The target was type I restriction endonuclease subunit S from Bacteroidota, possibly a single domain of it.

Target sequence: MSEWKKYKLDELGSILNNKRIPLNSRERAERKGKYPYYGASGIVDYIDDFIFEGEHVLISEDGENLRSRQTPIAFKANGKFWVNNHAHIFKGKEDWINDYIVYYLKHRLKPCNFIADTLVSIKVVNLQHGTKT

Starting nanobody (VHH) sequence, numbered sequentially along the chain: QVQLVESGGGLVQAGGSLRLSCAASGSDSRFRVMGWYRQAPGKQREVVATSSRYGDTYYADSVKGRFTISRDNDKNTVDLQMNNLKPEDTADYYCRASLRDRRGLYIKYWGQGTQVTVSS

All structures and binding effects described here were predicted by computation, and none was measured.

Trial 1 made the mutation V33F in the binder's CDR1, where Val33 lay against the target's Asp48 and Asp49. The variant came out far behind the starting design in the prediction. No reliable binding mode emerged, possibly because a phenyl ring was too bulky for the space beside this acidic loop.

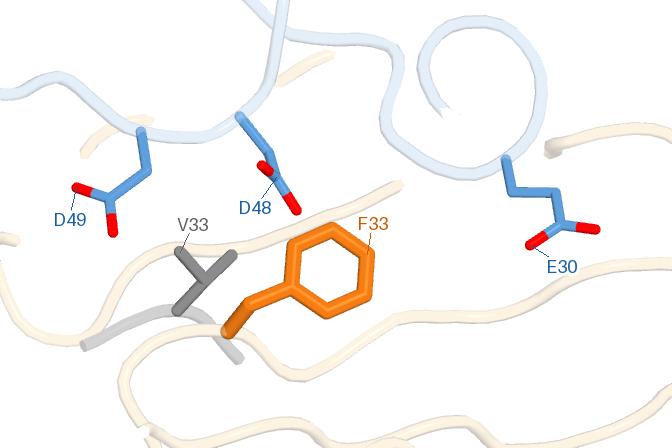
V33F near target Glu30, Asp48 and Asp49, with the old side chain in gray, the new one in orange and the target's residues in blue. The close-ups each come from a single predicted structure, whose polar contacts are dashed; the text goes by what most predictions agree on, which may be fewer bonds.

Trial 2 tested Y58H in CDR2, replacing a tyrosine that rested on the target's Lys32 and Gly33. It was predicted to be strongly deleterious, and the binder's placement became uncertain. A broad ring can lie flat over glycine and the hydrocarbon part of lysine, and the smaller, more polar histidine may have covered that surface poorly.

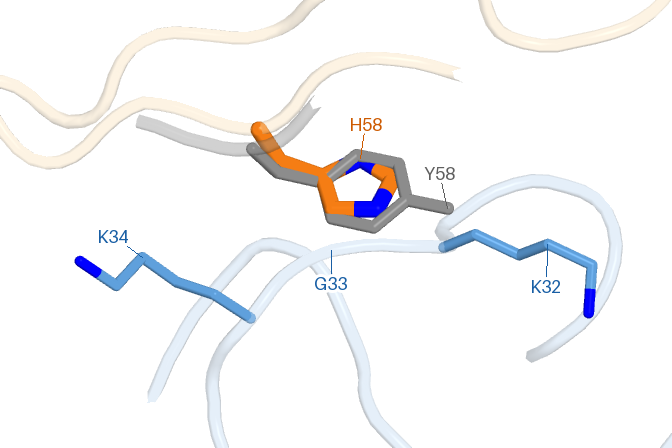
Y58H beside target Lys32, Gly33 and Lys34.

Trial 3 combined R32L, T57Q and Y58L. The binder's Arg32 had formed a salt bridge with target Asp49, Thr57 had grazed target Lys34, and Tyr58 had covered target Lys32 and Gly33. In the prediction, this set fell well behind the starting design. The complex could not be modelled with confidence, and losing either the charge pair or the ring could have contributed.

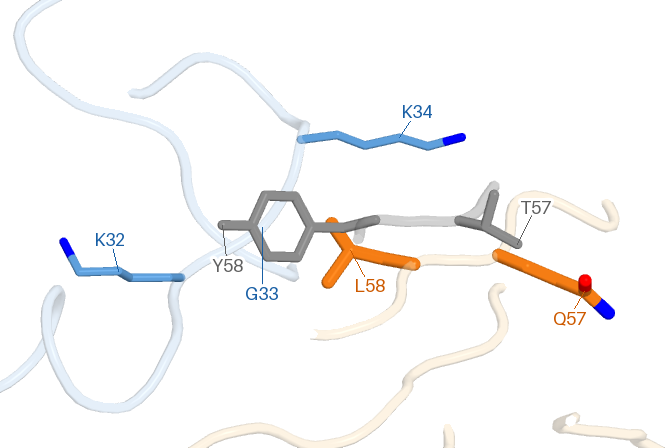
Y58L and T57Q with target Lys32, Gly33 and Lys34.

In trial 4, R32M and Y58R changed the same salt bridge and ring, while T50S shortened a CDR2 residue at the edge of target Lys32. The predicted effect was severely deleterious. There was no dependable structure to inspect, but an arginine at binder position 58 might have been repelled by the target's Lys32 and Lys34.

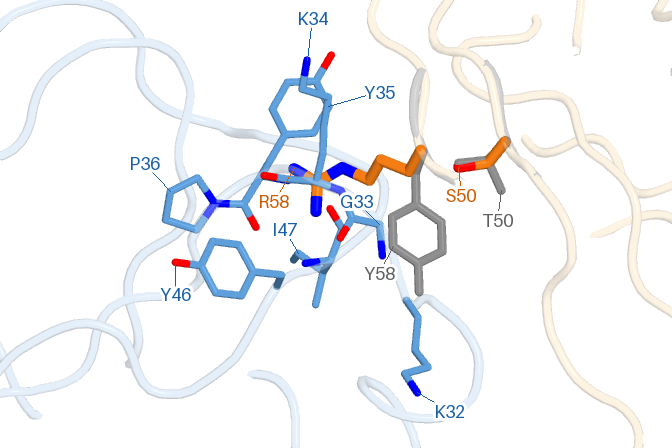
Y58R and T50S overlaid on the earlier design's pose, near target Lys32, Gly33, Lys34 and Tyr35.

Trial 5 introduced Y54Q, R96L and Y106M. Tyr54 in CDR2 had leaned on target Phe50. In CDR3, Arg96 had hydrogen-bonded to the backbone of target Glu30, and Tyr106 had lain against target Arg31. The prediction put the variant far behind the starting design and left its orientation unresolved. Ring packing and a hydrogen-bond donor were removed together, so their costs could not be separated.

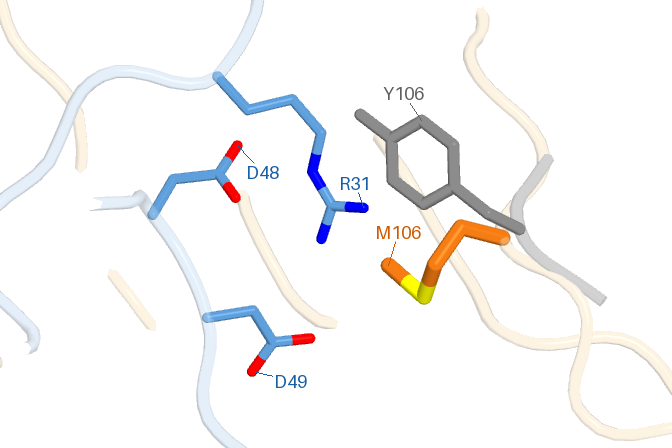
Y106M superimposed on the earlier design's pose, with target Arg31, Asp48 and Asp49.

Trial 6 made V33K alone, placing a positive charge where the binder's valine met target Asp48 and Asp49. The mutation was predicted to be highly deleterious and gave no convincing complex. Although the charges were complementary, lysine fared like phenylalanine, which suggested that fitting the space mattered more here than matching the charge.

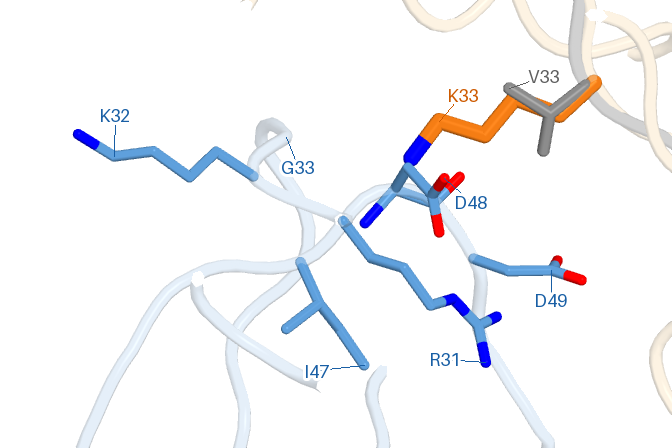
V33K laid onto the earlier design's pose, among target residues including Arg31, Asp48 and Asp49.

Trial 7 brought together T50Y, Y58L and Y106M. On the target, the threonine had only brushed Lys32, while the tyrosines had contacted Lys32 and Gly33 (binder Tyr58) and Arg31 (binder Tyr106). This variant came out a long way behind the starting design in the prediction. Its binding geometry was unclear, but a new ring at position 50 evidently did not make up for the other changes.

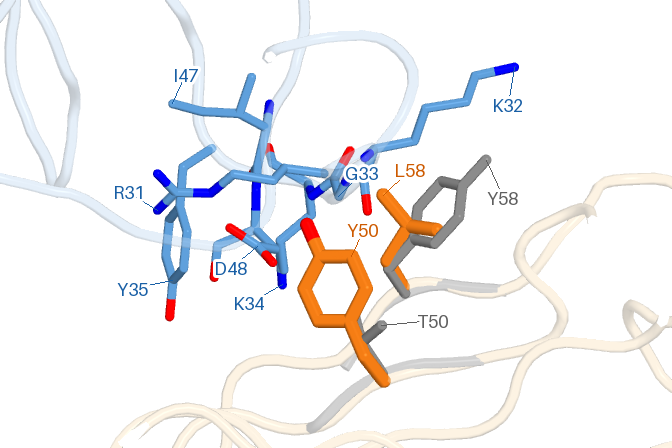
T50Y and Y58L on the earlier design's pose, near target Lys32, Gly33, Tyr35 and Asp48.

Trial 8 tried V33L, T57W and G104P. The binder's Val33 had sat against target Asp48 and Asp49, whereas its Thr57 and Gly104 had scarcely reached target Lys34 and Ile21, respectively. A large deleterious effect was predicted, with no trustworthy arrangement of the chains. Leucine fitted the pattern of larger residues faring poorly at position 33, though the tryptophan or a proline-stiffened CDR3 could also have been responsible.

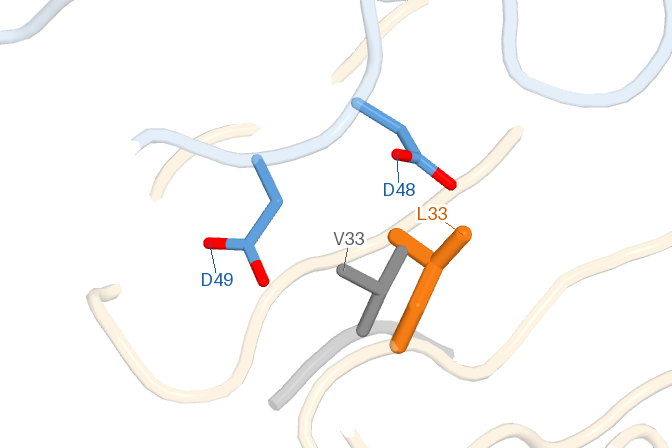
V33L next to target Asp48 and Asp49.

Trial 9 consisted of T57L, R96N and K108R. Binder Thr57 had made only glancing contact with target Lys34, while binder Arg96 and Lys108 had held target Glu30 by a backbone hydrogen bond and a salt bridge, respectively. The starting design stayed far ahead in the prediction. The variant's contacts could not be assigned, but asparagine was probably too short to reach the backbone as arginine had.

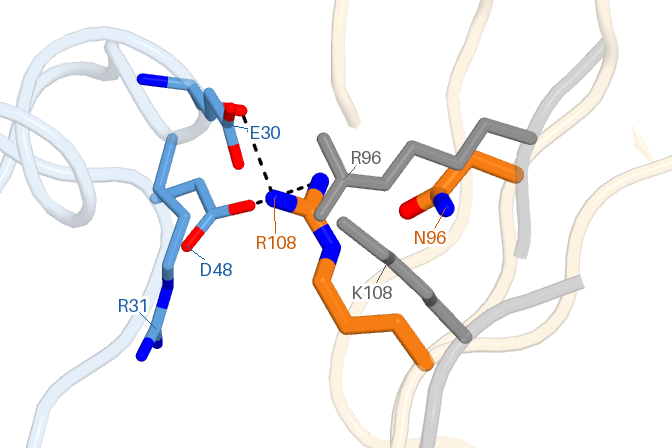
K108R and R96N with target Glu30, Arg31 and Asp48.

Trial 10 applied Y54R, R96G and Y106F to the binder residues that had met target Phe50, the Glu30 backbone and Arg31, in that order. Together they were predicted to be very deleterious, and no clear docking was found. Like the earlier variants lacking Arg96, this one pointed to a role for that side chain, although it was never mutated alone.

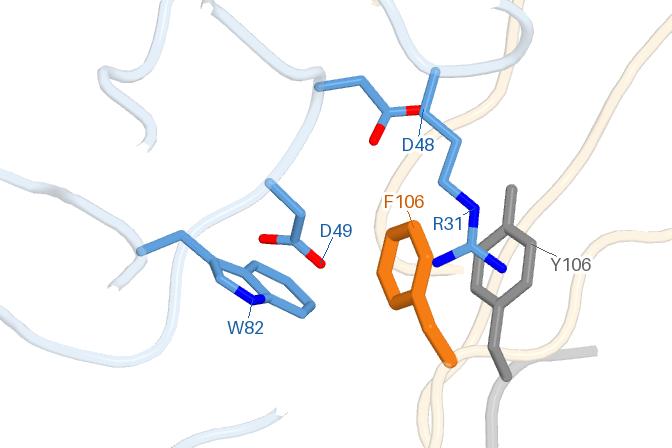
Y106F among target Arg31, Asp48, Asp49 and Trp82.

Trial 11 made S29K, V33A and R100I. The binder's Ser29 had no lasting contact with the target, Val33 had touched target Asp48 and Asp49, and Arg100 in CDR3 had formed a salt bridge with that same Asp49. The variant came out behind the starting design in the prediction.

Ala33 kept contact only with target Asp48, and Ile100 settled against target Ile21. The binder's Arg32 gained a hydrogen bond to the backbone of target Phe50, Thr50 met target Asp48, and Arg96 traded its bond to target Glu30 for packing against target Arg31. Alanine may have been small enough to fit but too small to fill the site.

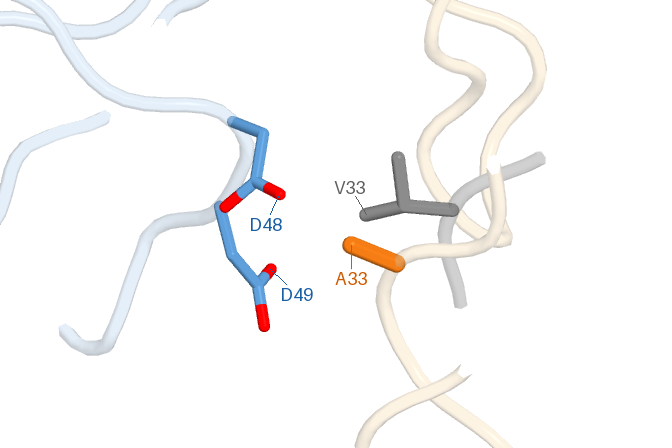
V33A facing target Asp48 and Asp49.

Trial 12 combined R32K, Y58I and Y106F, altering the binder's salt bridge to target Asp49 and its packing along target Arg31, Lys32 and Gly33. The combination was predicted to be strongly deleterious, and the binder could not be placed reliably. Since the other mutations were conservative and Y58H had been costly alone, loss of Tyr58 was a plausible cause.

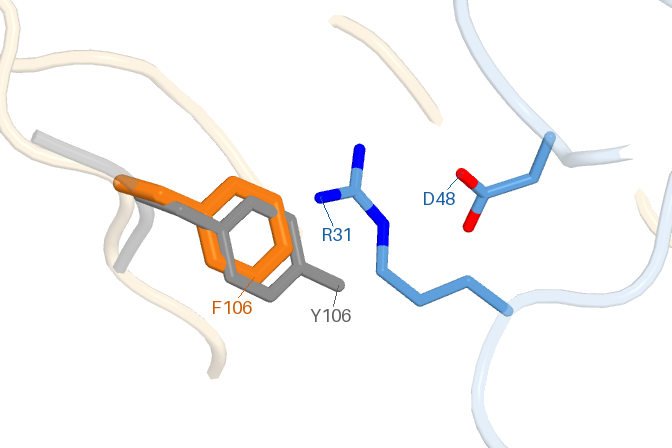
Y106F overlaid on the earlier design's pose, beside target Arg31 and Asp48.

Trial 13 tested V33R, D56R and Y58L. Besides the valine at the target's acidic loop and the tyrosine over its Lys32 and Gly33, this replaced binder Asp56, which had packed against target Lys34 and Tyr35, hydrogen-bonded to Tyr35 and paired with Lys80. The result lay far behind the starting design in the prediction, without a credible complex. Reversing a charge beside target lysines may have compounded the changes at positions 33 and 58.

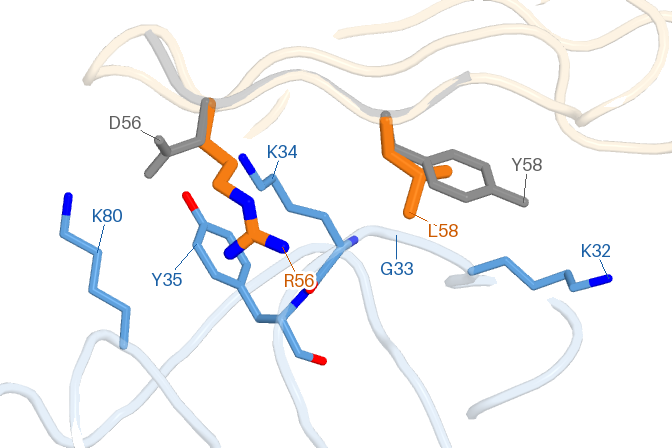
D56R and Y58L set on the earlier design's pose, with target Lys32, Lys34, Tyr35 and Lys80.

Trial 14 introduced Y54D, G104R and K108D. The binder's Tyr54 had rested on target Phe50, Gly104 had just skimmed target Ile21, and Lys108 had paired with target Glu30. The set was predicted to be beneficial, and it replaced the starting design as the best design so far.

Asp54 still touched target Phe50 and added a salt bridge to target Lys80. Arg104 packed against target Ile21, and Asp108 paired with target Arg31, while the binder's framework Val47 lost contact with target Lys32. The aspartates probably suited these basic neighbors, and arginine offered a packing surface that glycine lacked, but no mutation could be credited individually.

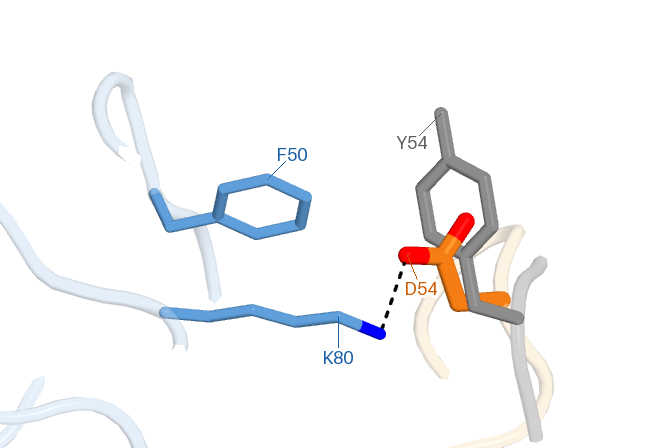
Y54D with target Phe50 and Lys80.

Trial 15 added R100V, R104S and Y106R to that design. There, binder Arg100 had paired with target Asp49 and hydrogen-bonded to the Phe50 backbone, and binder Arg104 had touched target Ile21. Binder Tyr106 had nestled among target Arg31, Asp49 and Trp82, with a hydrogen bond to Asp49. The prediction placed the variant behind the best design so far.

Val100 reached target Ile21, but Ser104 made no consistent contact. Arg106 formed salt bridges with target Asp48 and Asp49, and binder Arg96 also paired with Asp48. However, Arg106 lay against the like-charged target Arg31, and this repulsion or the lost packing may have outweighed the new charge pairs.

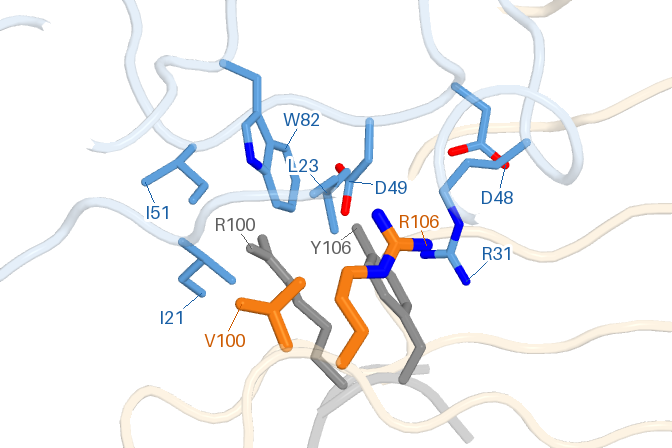
Y106R and R100V amid target Ile21, Arg31, Asp48, Asp49 and Trp82.

Trial 16 made R32T, T57M and Y106N. The binder's Arg32 and Tyr106 had both engaged target Asp49, the tyrosine also touching target Arg31 and Trp82, while Thr57 had lightly brushed target Lys34. Relative to the best design so far, the mutations were predicted to be severely deleterious. No well-defined complex resulted, perhaps because the shorter residues at positions 32 and 106 left the area around Asp49 poorly covered.

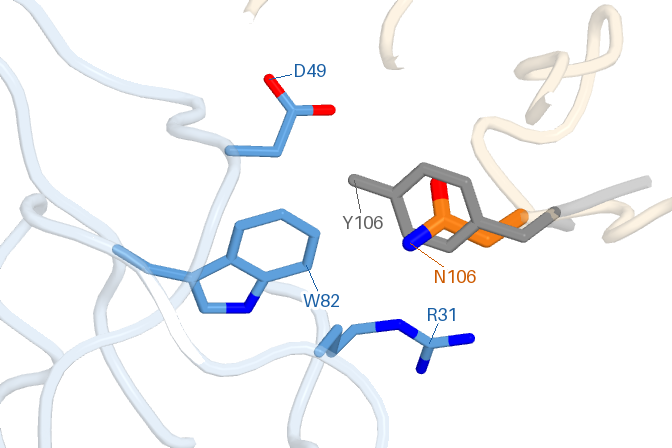
Y106N near target Arg31, Asp49 and Trp82.

Trial 17 tested R100I alone, removing the binder arginine that had bonded to target Asp49 and the Phe50 backbone. It came out ahead in the prediction and was carried forward with the mutations of trial 14.

Ile100 packed against target Ile21. Elsewhere in the binder, Arg104 reached target Lys19, Arg96 exchanged its hydrogen bond to target Glu30 for a salt bridge with target Asp48, and Asp108 came near the like-charged Glu30. Hydrophobic contact seemed to be worth more here than the arginine's polar bonds. The setback in trial 11, which included R100I, therefore probably reflected its companion mutations or the different parent design.

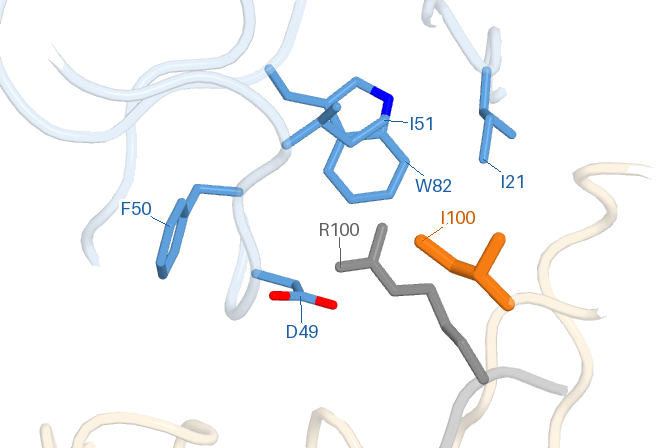
R100I with target Ile21, Asp49, Phe50, Ile51 and Trp82.

Trial 18 combined V33P, D54V and Y106L. Binder Val33 had contacted target Asp48 and Asp49. Binder Asp54 had touched target Phe50 and paired with Lys80, close to the target's acidic Glu53, and binder Tyr106 had retained its contacts with target Arg31, Asp49 and Trp82. The mutations were predicted to be beneficial against the best design so far and were kept.

Pro33 preserved the valine's contacts, Val54 lay against target Phe50 and Lys80, and Leu106 met target Leu23 and Arg31. Binder Thr50 gained contact with target Asp48, while binder Arg96 left Asp48, regained the Glu30 backbone and packed against Arg31. Binder Asp108 was no longer close to Glu30. A compact proline, new hydrophobic packing and less repulsion between acids could each have helped, but their shares were not isolated.

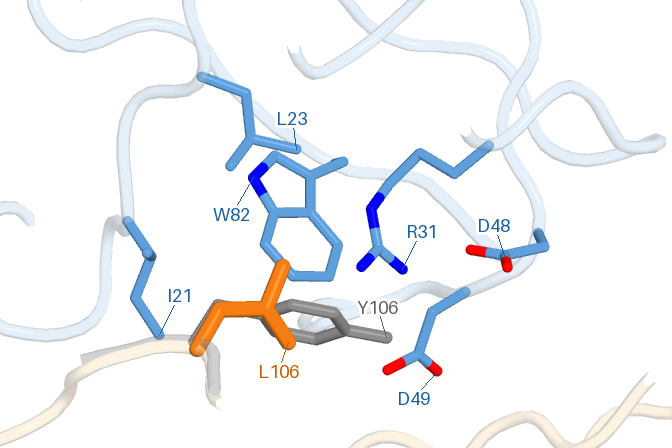
Y106L surrounded by target Ile21, Leu23, Arg31, Asp49 and Trp82.

The design from trial 18 was the best overall, carrying V33P, Y54V, R100I, G104R, Y106L and K108D. It came out far ahead of the starting design in the prediction, and its interface was modelled with moderate confidence.

Final sequence: QVQLVESGGGLVQAGGSLRLSCAASGSDSRFRPMGWYRQAPGKQREVVATSSRVGDTYYADSVKGRFTISRDNDKNTVDLQMNNLKPEDTADYYCRASLIDRRRLLIDYWGQGTQVTVSS

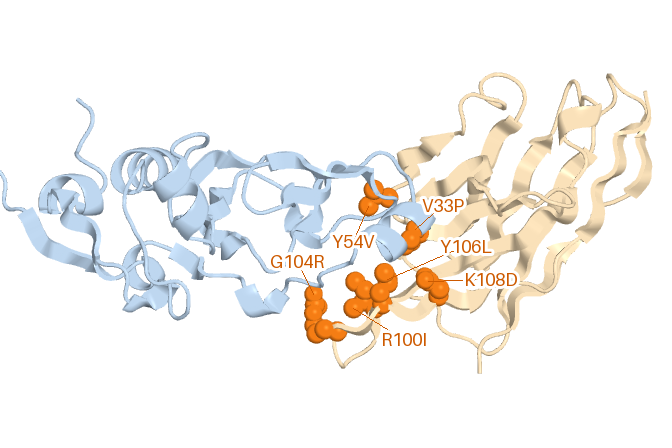
The whole final complex, with the target in pale blue, the binder in pale orange and the side chains that differ from the start as orange spheres.

For this target, the predictions favored a compact residue, proline or valine, at binder position 33 against target Asp48 and Asp49, and a tyrosine at position 58 over target Lys32 and Gly33. They also favored isoleucine at position 100 against target Ile21. With support only from combined mutations, the preferred binder had Val54 on target Phe50 and Lys80, Arg104 along target Lys19 and Ile21, Leu106 on target Leu23 and Arg31, and Asp108 paired with that Arg31.

Around this packing, the favored design retained polar contacts from binder Arg32 to target Asp49, from binder Tyr37 and Arg96 to the backbone of target Glu30, and from binder Ser52 and Asp56 to target Tyr35. The predictions argued against large residues at position 33 and against replacing Tyr58, and less directly against replacing Arg32 or Arg96. They also gave no support to adding positive charge at positions 33 or 106 simply because the target's acidic loop lay nearby.